Q: The target is an FBD domain-containing protein from Heliantheae, possibly just one domain of it: MPHKLPASLVHLKDLFMYVCLMEENEISSALCMMRSSPVLEAIIFQMYDNDKLPIRQTLPNFLDPEGHPDLKLDRLETLVIEMFSNLPVEMDFVKLIMAKSPLLKKVRIELNDNVSVEEELEMLRELVLNPFHRASPSAKLTIVRPYAF

The starting design is a 78-residue minibinder: DDEERELEKWLWLAINVLASARENGEDIDEVIEFLAELAAERLDGDSEPKLELLRELVGSEDFLGLAAEYRERFRRRR

Backbone model:
């Protein structure tokens, strides 16, 4: 997978992309799209599940922000993650984007229905107790369930 | 089928990117090559049929309708 392509996407402001973050090639594709599109203002990633693959395939440091110094989302204001399953790699991906987006205003994580209320509570507890670097500290992080009954 | 789902996902990405490129006067051929290379990495490797599909898509009358539909879906999510 190419690390970055020529700046042919210099006017792409809105990106929607399906992604399975258990696949390194798909992570690389998503990073390539973001690196190639420096003027992105809004991104929606819809997570999907590949039932035929192992749950864990990524190296623990692959999504460390320090490993991606050329990822610059300087105009990103909105990030939406759909079908989020609270996999460690999915959370690391969100954290990477939040670390690279100084103008970010809104992050919305829409949970997959396979995330239990107990898992959601643990995720929320970890986010409060283990803060991470955020390039936009005022960005609103919202986590929603598909059904709220 | 997994192959059909992967093609559908790639086509939506392609429509998203090509519609933006066309609206902003970007080099469509360069964008098509990027998308075909991306497809070769994700969809088991042969980029040439993908290049032909994208060129036909961009030249079709249906492309403007698909781009408008994508934009409406994105606006509802934003």
């Amino acid at each position: 997978m190419p690390h970055k392509l020529p700046a042919s996407l210099v006017h792409l402001k809105d990106l929607f992309m399906y992604v399975c973050l258990m696949e390194e090639n798909e992570i690389s594709s998503a990073l390539c799209m973001m690196r190639s599109s420096p003027v992105l203002e809004a991104i929606i990633f819809q997570m999907y599940d590949n039932d035929k693959l192992p749950i864990r395939q990524t190296l623990p440091n692959f999504l460390d922000p320090e490993g991606h110094p050329d990822l610059k989302l300087d105009r990103l204001e909105t990030l939406v993650i759909e079908m989020f399953s609270n996999l460690p790699v999915e959370m690391d991906f969100v954290k990477l984007i939040m670390a690279k987006s100084p103008l970010l205003k809104k992050v919305r994580i829409e949970l997959n229905d396979n995330v239990s209320v107990e898992e959601e509570l643990e995720m929320l507890r970890e986010l409060v107790l283990n803060p991470f670097h955020r390039a936009s500290p005022s960005a609103k992080l919202t986590i929603v369930r598909p059904y709220a009954f | 089928d997994d192959e059909e789902r992967e093609l559908e996902k790639w086509l939506w990405l392609a429509i998203n990117v090509l519609a933006s490129a066309r609206e902003n006067g970007e080099d469509i051929d360069e964008v098509i090559e990027f998308l075909a290379e991306l497809a070769a990495e994700r969809l088991d490797g042969d980029s040439e049929p993908k290049l032909e599909l994208l060129r036909e898509l961009v030249g079709s009358e249906d492309f403007l309708g698909l781009a408008a539909e994508y934009r409406e879906r994105f606006r509802r999510r934003r």

How does it sit?

A: Binder helix 1 lies along the target's strand residues Asp14 to Tyr18. Helix 2 meets the target's helix around Ser29 and Met33, and helix 4 covers its strands near Phe16 and Ile44. All structures and outcomes here are computed predictions, and real binding may differ.

Q: Is a candidate with glutamate 37 to glycine and phenylalanine 74 to glutamate likely to gain or lose affinity?

A: Likely to lose it, and no reliable pose emerges. Binder Glu37 only grazes target Leu5, but Phe74 covers target Leu15, Phe16, Ala42 and Ile44. Charge may suit that greasy patch poorly, though glycine could also loosen helix 2.

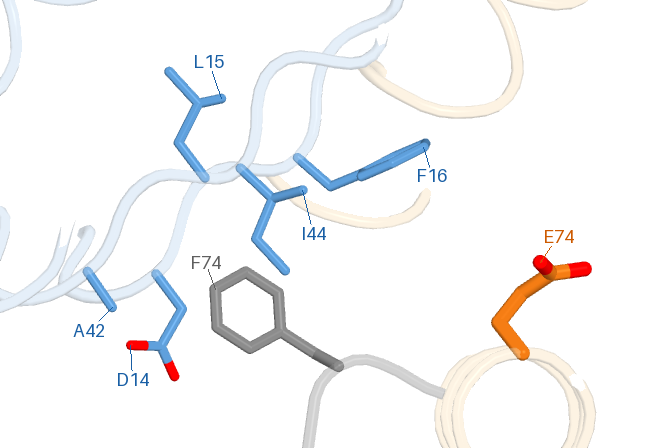
Phenylalanine 74 to glutamate, overlaid on the earlier pose near target Phe16 and Ile44, with the old side chain gray, the new orange and target residues blue. These views use one predicted model apiece and draw its polar contacts as dashes; the text goes by what most predictions agree on, which may be fewer bonds.

Q: With asparagine 16 to isoleucine and phenylalanine 34 to aspartate, would binding stay the same?

A: No, it is predicted to decrease, with placement uncertain. Isoleucine cannot make binder Asn16's hydrogen bonds to the backbone of target Asp14 and Phe16. Aspartate brings charge where Phe34 meets target Leu5, Leu9 and Met33. Either could be responsible.

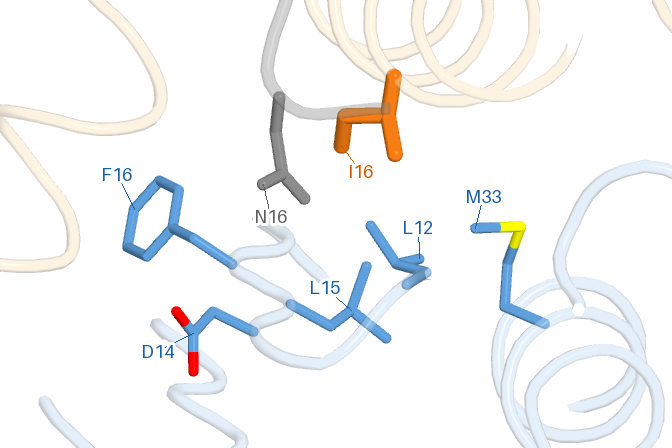
Asparagine 16 to isoleucine, near target Asp14, Leu15 and Phe16.

Q: Is asparagine 24 to histidine likely to strengthen binding?

A: No, it probably weakens it. Binder Asn24 hydrogen-bonds to target His11's backbone. A bulkier ring may not fit there, but the candidate's pose is too uncertain to tell.

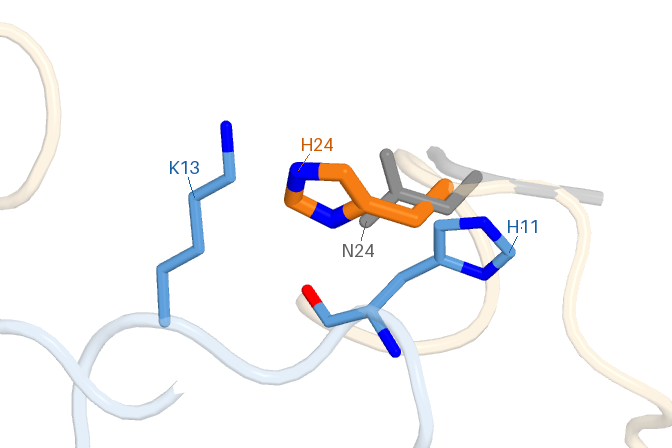
Asparagine 24 to histidine, overlaid on the earlier pose near target His11 and Lys13.

Q: What's the verdict on arginine 42 to phenylalanine?

A: Favorable: stronger predicted binding, making this the current lead. The helix 2 residue gives up its salt bridge to target Glu26 but still rests against it, and binder Arg77 leaves target Ile44. These contacts don't explain the gain.

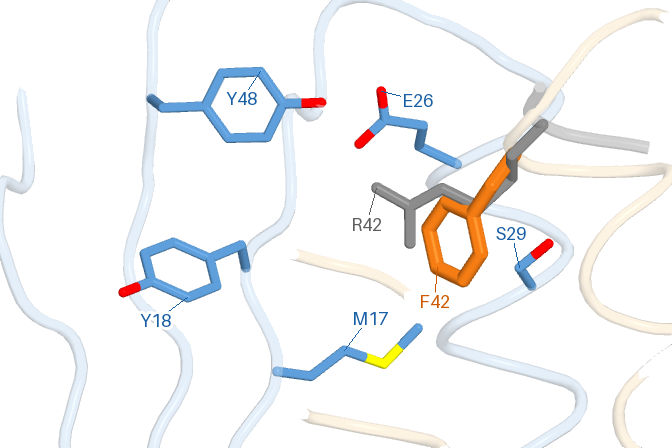
Arginine 42 to phenylalanine, near target Glu26 and Ser29.

Q: Should leucine 38 to asparagine gain or lose affinity?

A: It is likely to lose a great deal, and finds no convincing pose. Binder Leu38 sits against target Ser29 and Met33, where a polar amide presumably cannot replace its hydrophobic packing.

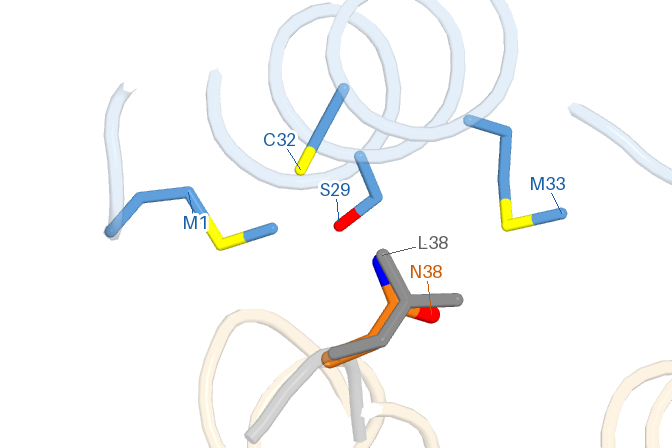
Leucine 38 to asparagine, overlaid on the earlier pose near target Ser29 and Met33.

Q: If leucine 13 to tyrosine and phenylalanine 74 to tyrosine were the only differences, would binding hold?

A: No, predicted binding falls sharply, and the pose is unresolved. Binder Leu13 touches target Met17 and Met33, while Phe74 occupies the patch around target Ile44. Either site may lack room for tyrosine or a partner for its hydroxyl.

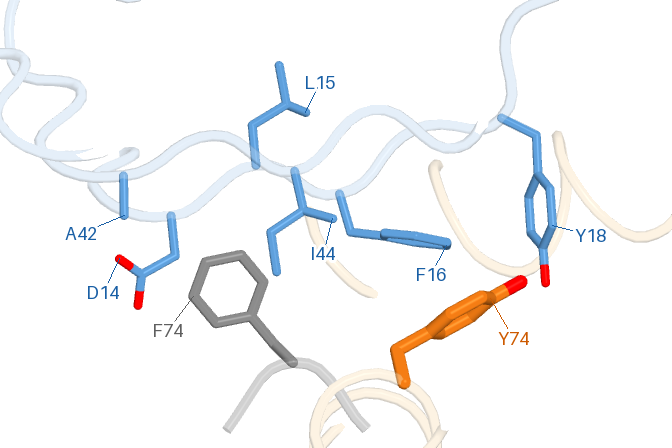
Phenylalanine 74 to tyrosine, overlaid on the earlier pose near target Phe16 and Ile44.

Q: Is glutamate 41 to methionine likely to help?

A: No, it probably weakens binding. Binder Glu41 lies against target Met1 and Asn25, whereas methionine merely brushes Met1. Binder Phe34 gains target Ser36, but Arg77 loses target Phe16 and a hydrogen bond to Gln46. This edge may prefer a polar residue.

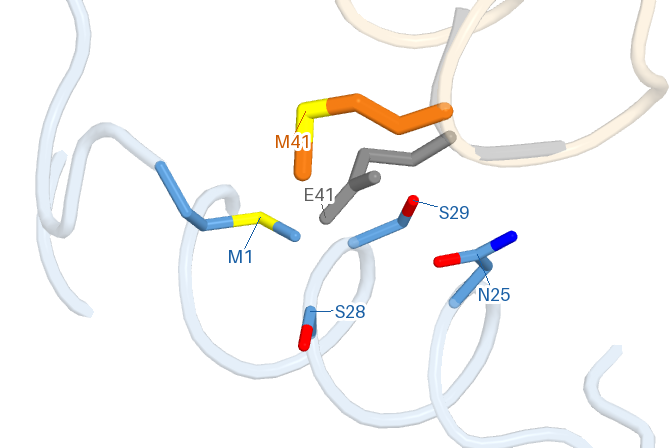
Glutamate 41 to methionine, near target Met1 and Asn25.

Q: What's the verdict on phenylalanine 34 to glycine with phenylalanine 74 to aspartate?

A: Unfavorable: much weaker predicted binding, with no dependable placement. The binder loses one ring from target Leu5 and Met33 and another from target Phe16 and Ile44, plausibly stripping hydrophobic support from both patches.

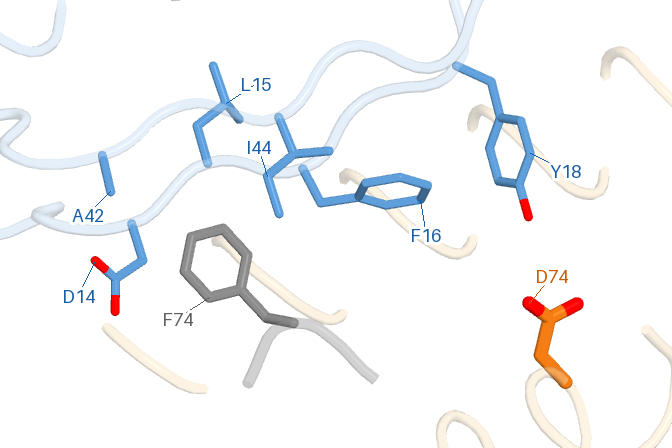
Phenylalanine 74 to aspartate, overlaid on the earlier pose near target Phe16 and Ile44.

Q: How is affinity likely to move with asparagine 24 to glutamine and phenylalanine 42 to glutamine?

A: It likely drops steeply, and the candidate has no settled pose. Binder Asn24 lengthens beside target His11, and the ring against target Glu26 disappears. Their effects can't be separated.

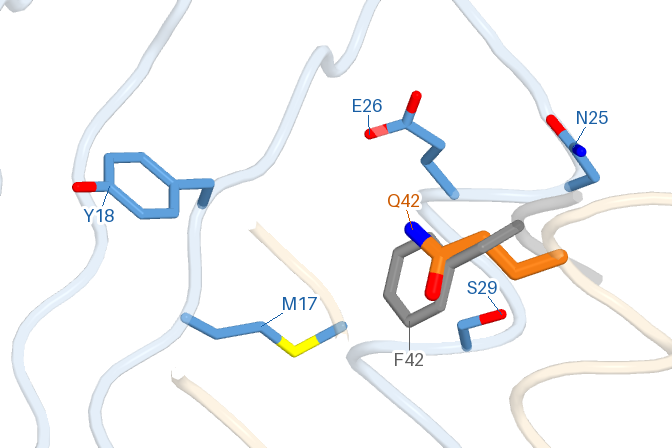
Phenylalanine 42 to glutamine, near target Asn25, Glu26 and Ser29.

Q: Would aspartate 2 to arginine alone leave binding the same?

A: No, predicted binding increases, and this becomes the current lead. Binder Asp2 has no stable partner, while arginine reaches target Leu53 and may suit the acidic residues nearby. Binder Phe34, Leu38 and Arg78 gain contacts with target Ser36, Cys32 and Arg108 respectively, though Glu41 leaves target Met1.

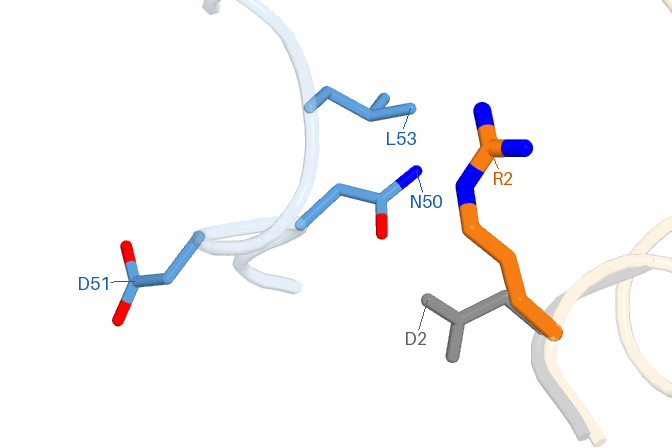
Aspartate 2 to arginine, near target Asp51 and Leu53.

Q: Are asparagine 16 to phenylalanine and glutamate 26 to methionine likely to strengthen binding?

A: Yes, likely, and both join the current lead. Binder position 16 trades backbone hydrogen bonds for packing against target Asp14, Leu15 and Phe16. Binder Met26 keeps target His11 and adds Leu9. A few contacts elsewhere slip away, but the added hydrophobic surface may outweigh them. Neither mutation earns the credit alone.

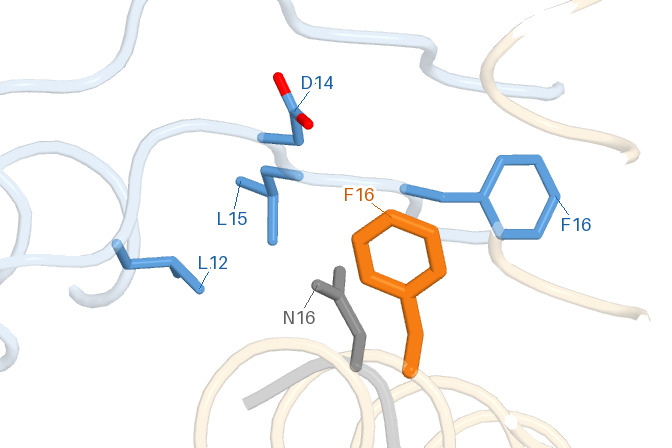
Asparagine 16 to phenylalanine, near target Asp14, Leu15 and Phe16.

Q: What's the verdict on arginine 71 to glutamate with arginine 77 to glutamate?

A: Unfavorable: far weaker predicted binding. Binder position 71 loses its salt bridge to target Asp14. Position 77 loses target Phe16, Gln46 and its bridge to Glu82. Glu77 pairs with target Lys106 and Arg108 instead, and binder Arg73 picks up Glu82, but these new bridges apparently don't compensate.

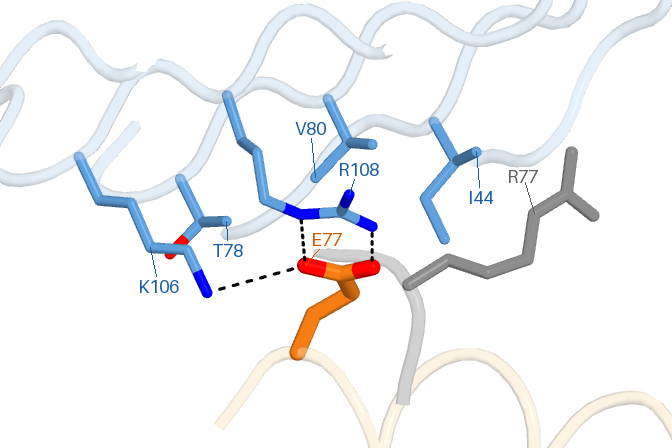
Arginine 77 to glutamate near target Lys106 and Arg108, with the old binder overlaid on the new pose.

Q: Are lysine 9 to arginine and arginine 73 to aspartate likely to gain or lose affinity?

A: Likely to gain, so the current lead takes both. Binder Arg9 keeps lysine's packing on target Tyr18 and Tyr48, exchanging a salt bridge to target Glu26 for a hydrogen bond to Tyr48. Its flat guanidinium may suit those rings. Position 73 has no lasting target contact either way, though an indirect effect is possible.

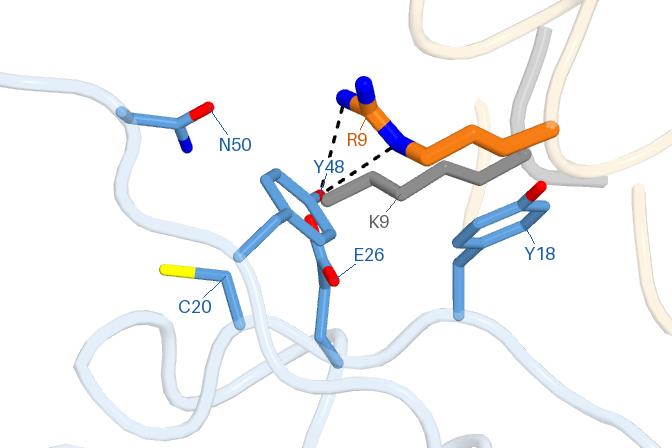
Lysine 9 to arginine, near target Tyr18, Glu26 and Tyr48.

Q: Would binding stay the same with arginine 2 to tryptophan and arginine 78 to glutamate?

A: No, it is expected to decrease greatly. Binder Arg2 by now forms a salt bridge with target Glu23, which tryptophan replaces with packing on Cys20, Glu23, Tyr48 and Asn50. Binder position 78 loses its faint contacts around target Asp14, and Arg9 its hydrogen bond to target Tyr48. Losing positive charge near acidic residues may be the cost.

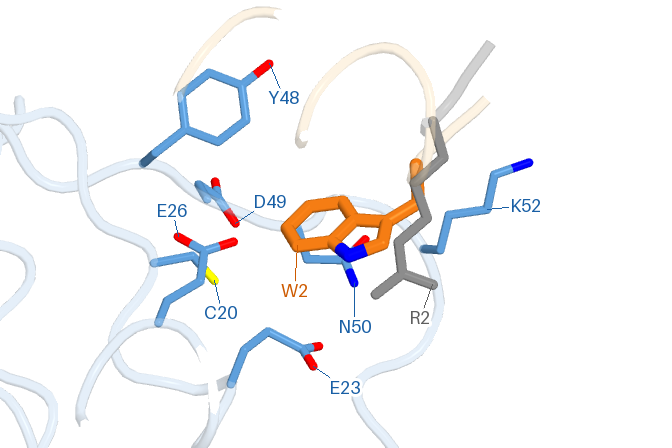
Arginine 2 to tryptophan, near target Glu23, Tyr48 and Asn50.

Q: Is leucine 38 to phenylalanine with glutamate 41 to aspartate likely to strengthen binding?

A: No, it is probably neutral, and the current lead stands. Binder Phe38 keeps target Leu5 and Met33, trading Cys32 for Met17 and Ser29. Asp41 touches target Pro2 in place of a hydrogen bond to His3. Each keeps its chemical character, which may explain the tolerance.

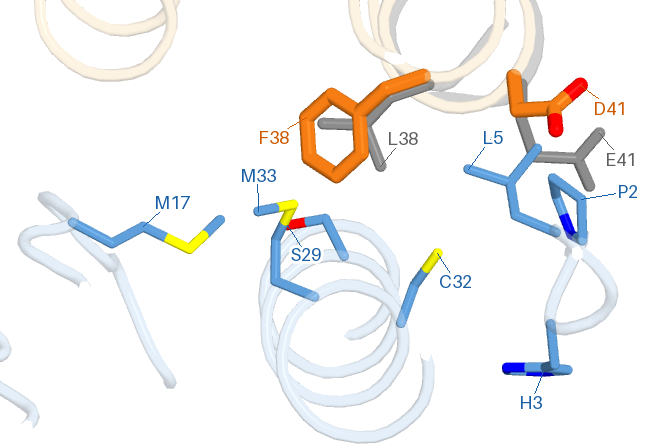
Leucine 38 to phenylalanine and glutamate 41 to aspartate, near target Pro2, His3, Leu5 and Met33.

Q: What's the verdict on phenylalanine 34 to leucine?

A: Unfavorable: much weaker predicted binding. Binder Phe34 spans target Leu5, Ala7, Ser8, Leu9, Met33 and Ser36, while leucine reaches only Leu5 and Pro6. Binder Leu13, Met26 and Leu38 also lose contacts. Hydrophobicity alone seems insufficient without the ring's breadth.

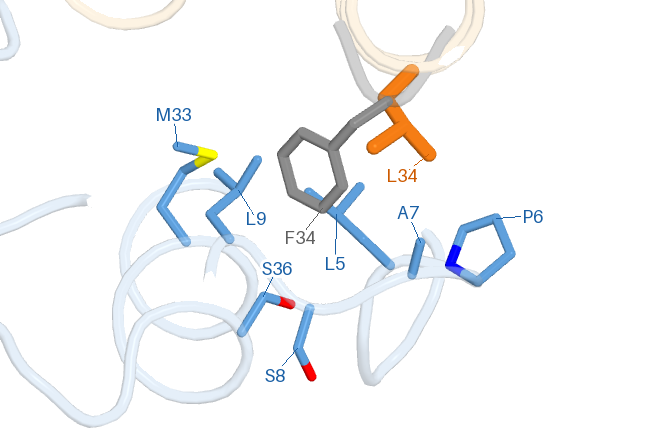
Phenylalanine 34 to leucine, near target Leu5, Leu9 and Met33.

Q: Which design comes out best?

A: The current lead, which has a confidently modelled interface and is predicted to bind far better than the start. It carries Arg2, Arg9, Phe16, Met26, Phe42 and Asp73: DREERELERWLWLAIFVLASARENGMDIDEVIEFLAELAAEFLDGDSEPKLELLRELVGSEDFLGLAAEYREDFRRRR

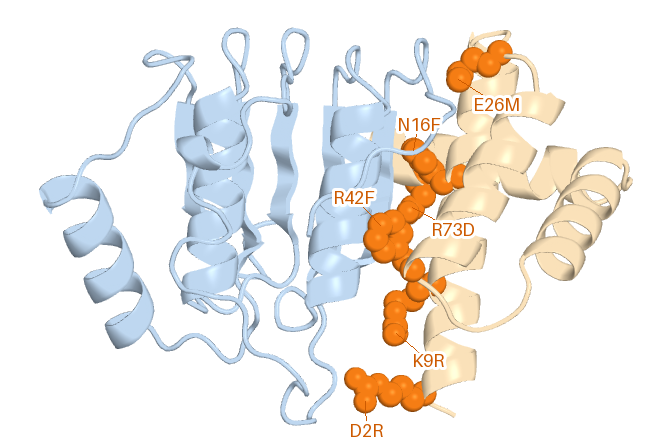
The final complex, target pale blue and binder pale orange, with side chains that differ from the start as orange spheres.

Q: What does this target want from a binder?

A: The predictions favor a broad hydrophobic center. The clearest needs are binder Phe34, between the target's Leu5 to Leu9 loop and Met33, and a sizeable nonpolar residue at 38. Phe42 is favored over arginine and ends up against target Ser29 and Cys32. Binder Phe16 and Met26 help as a pair, while Leu13 and Phe74 look worth keeping, though they change only alongside other mutations.

Around that center, the predictions favor arginines at binder positions 2, 9, 71 and 77, facing target Glu23, Tyr48, Asp14 and Glu82 respectively, with only position 2 tested alone. They also favor asparagine at 24, by the target's His11 backbone, and an acidic residue at 41. They argue against shrinking the central rings, putting polar groups on the hydrophobic patches, or giving up those arginines for new contacts elsewhere.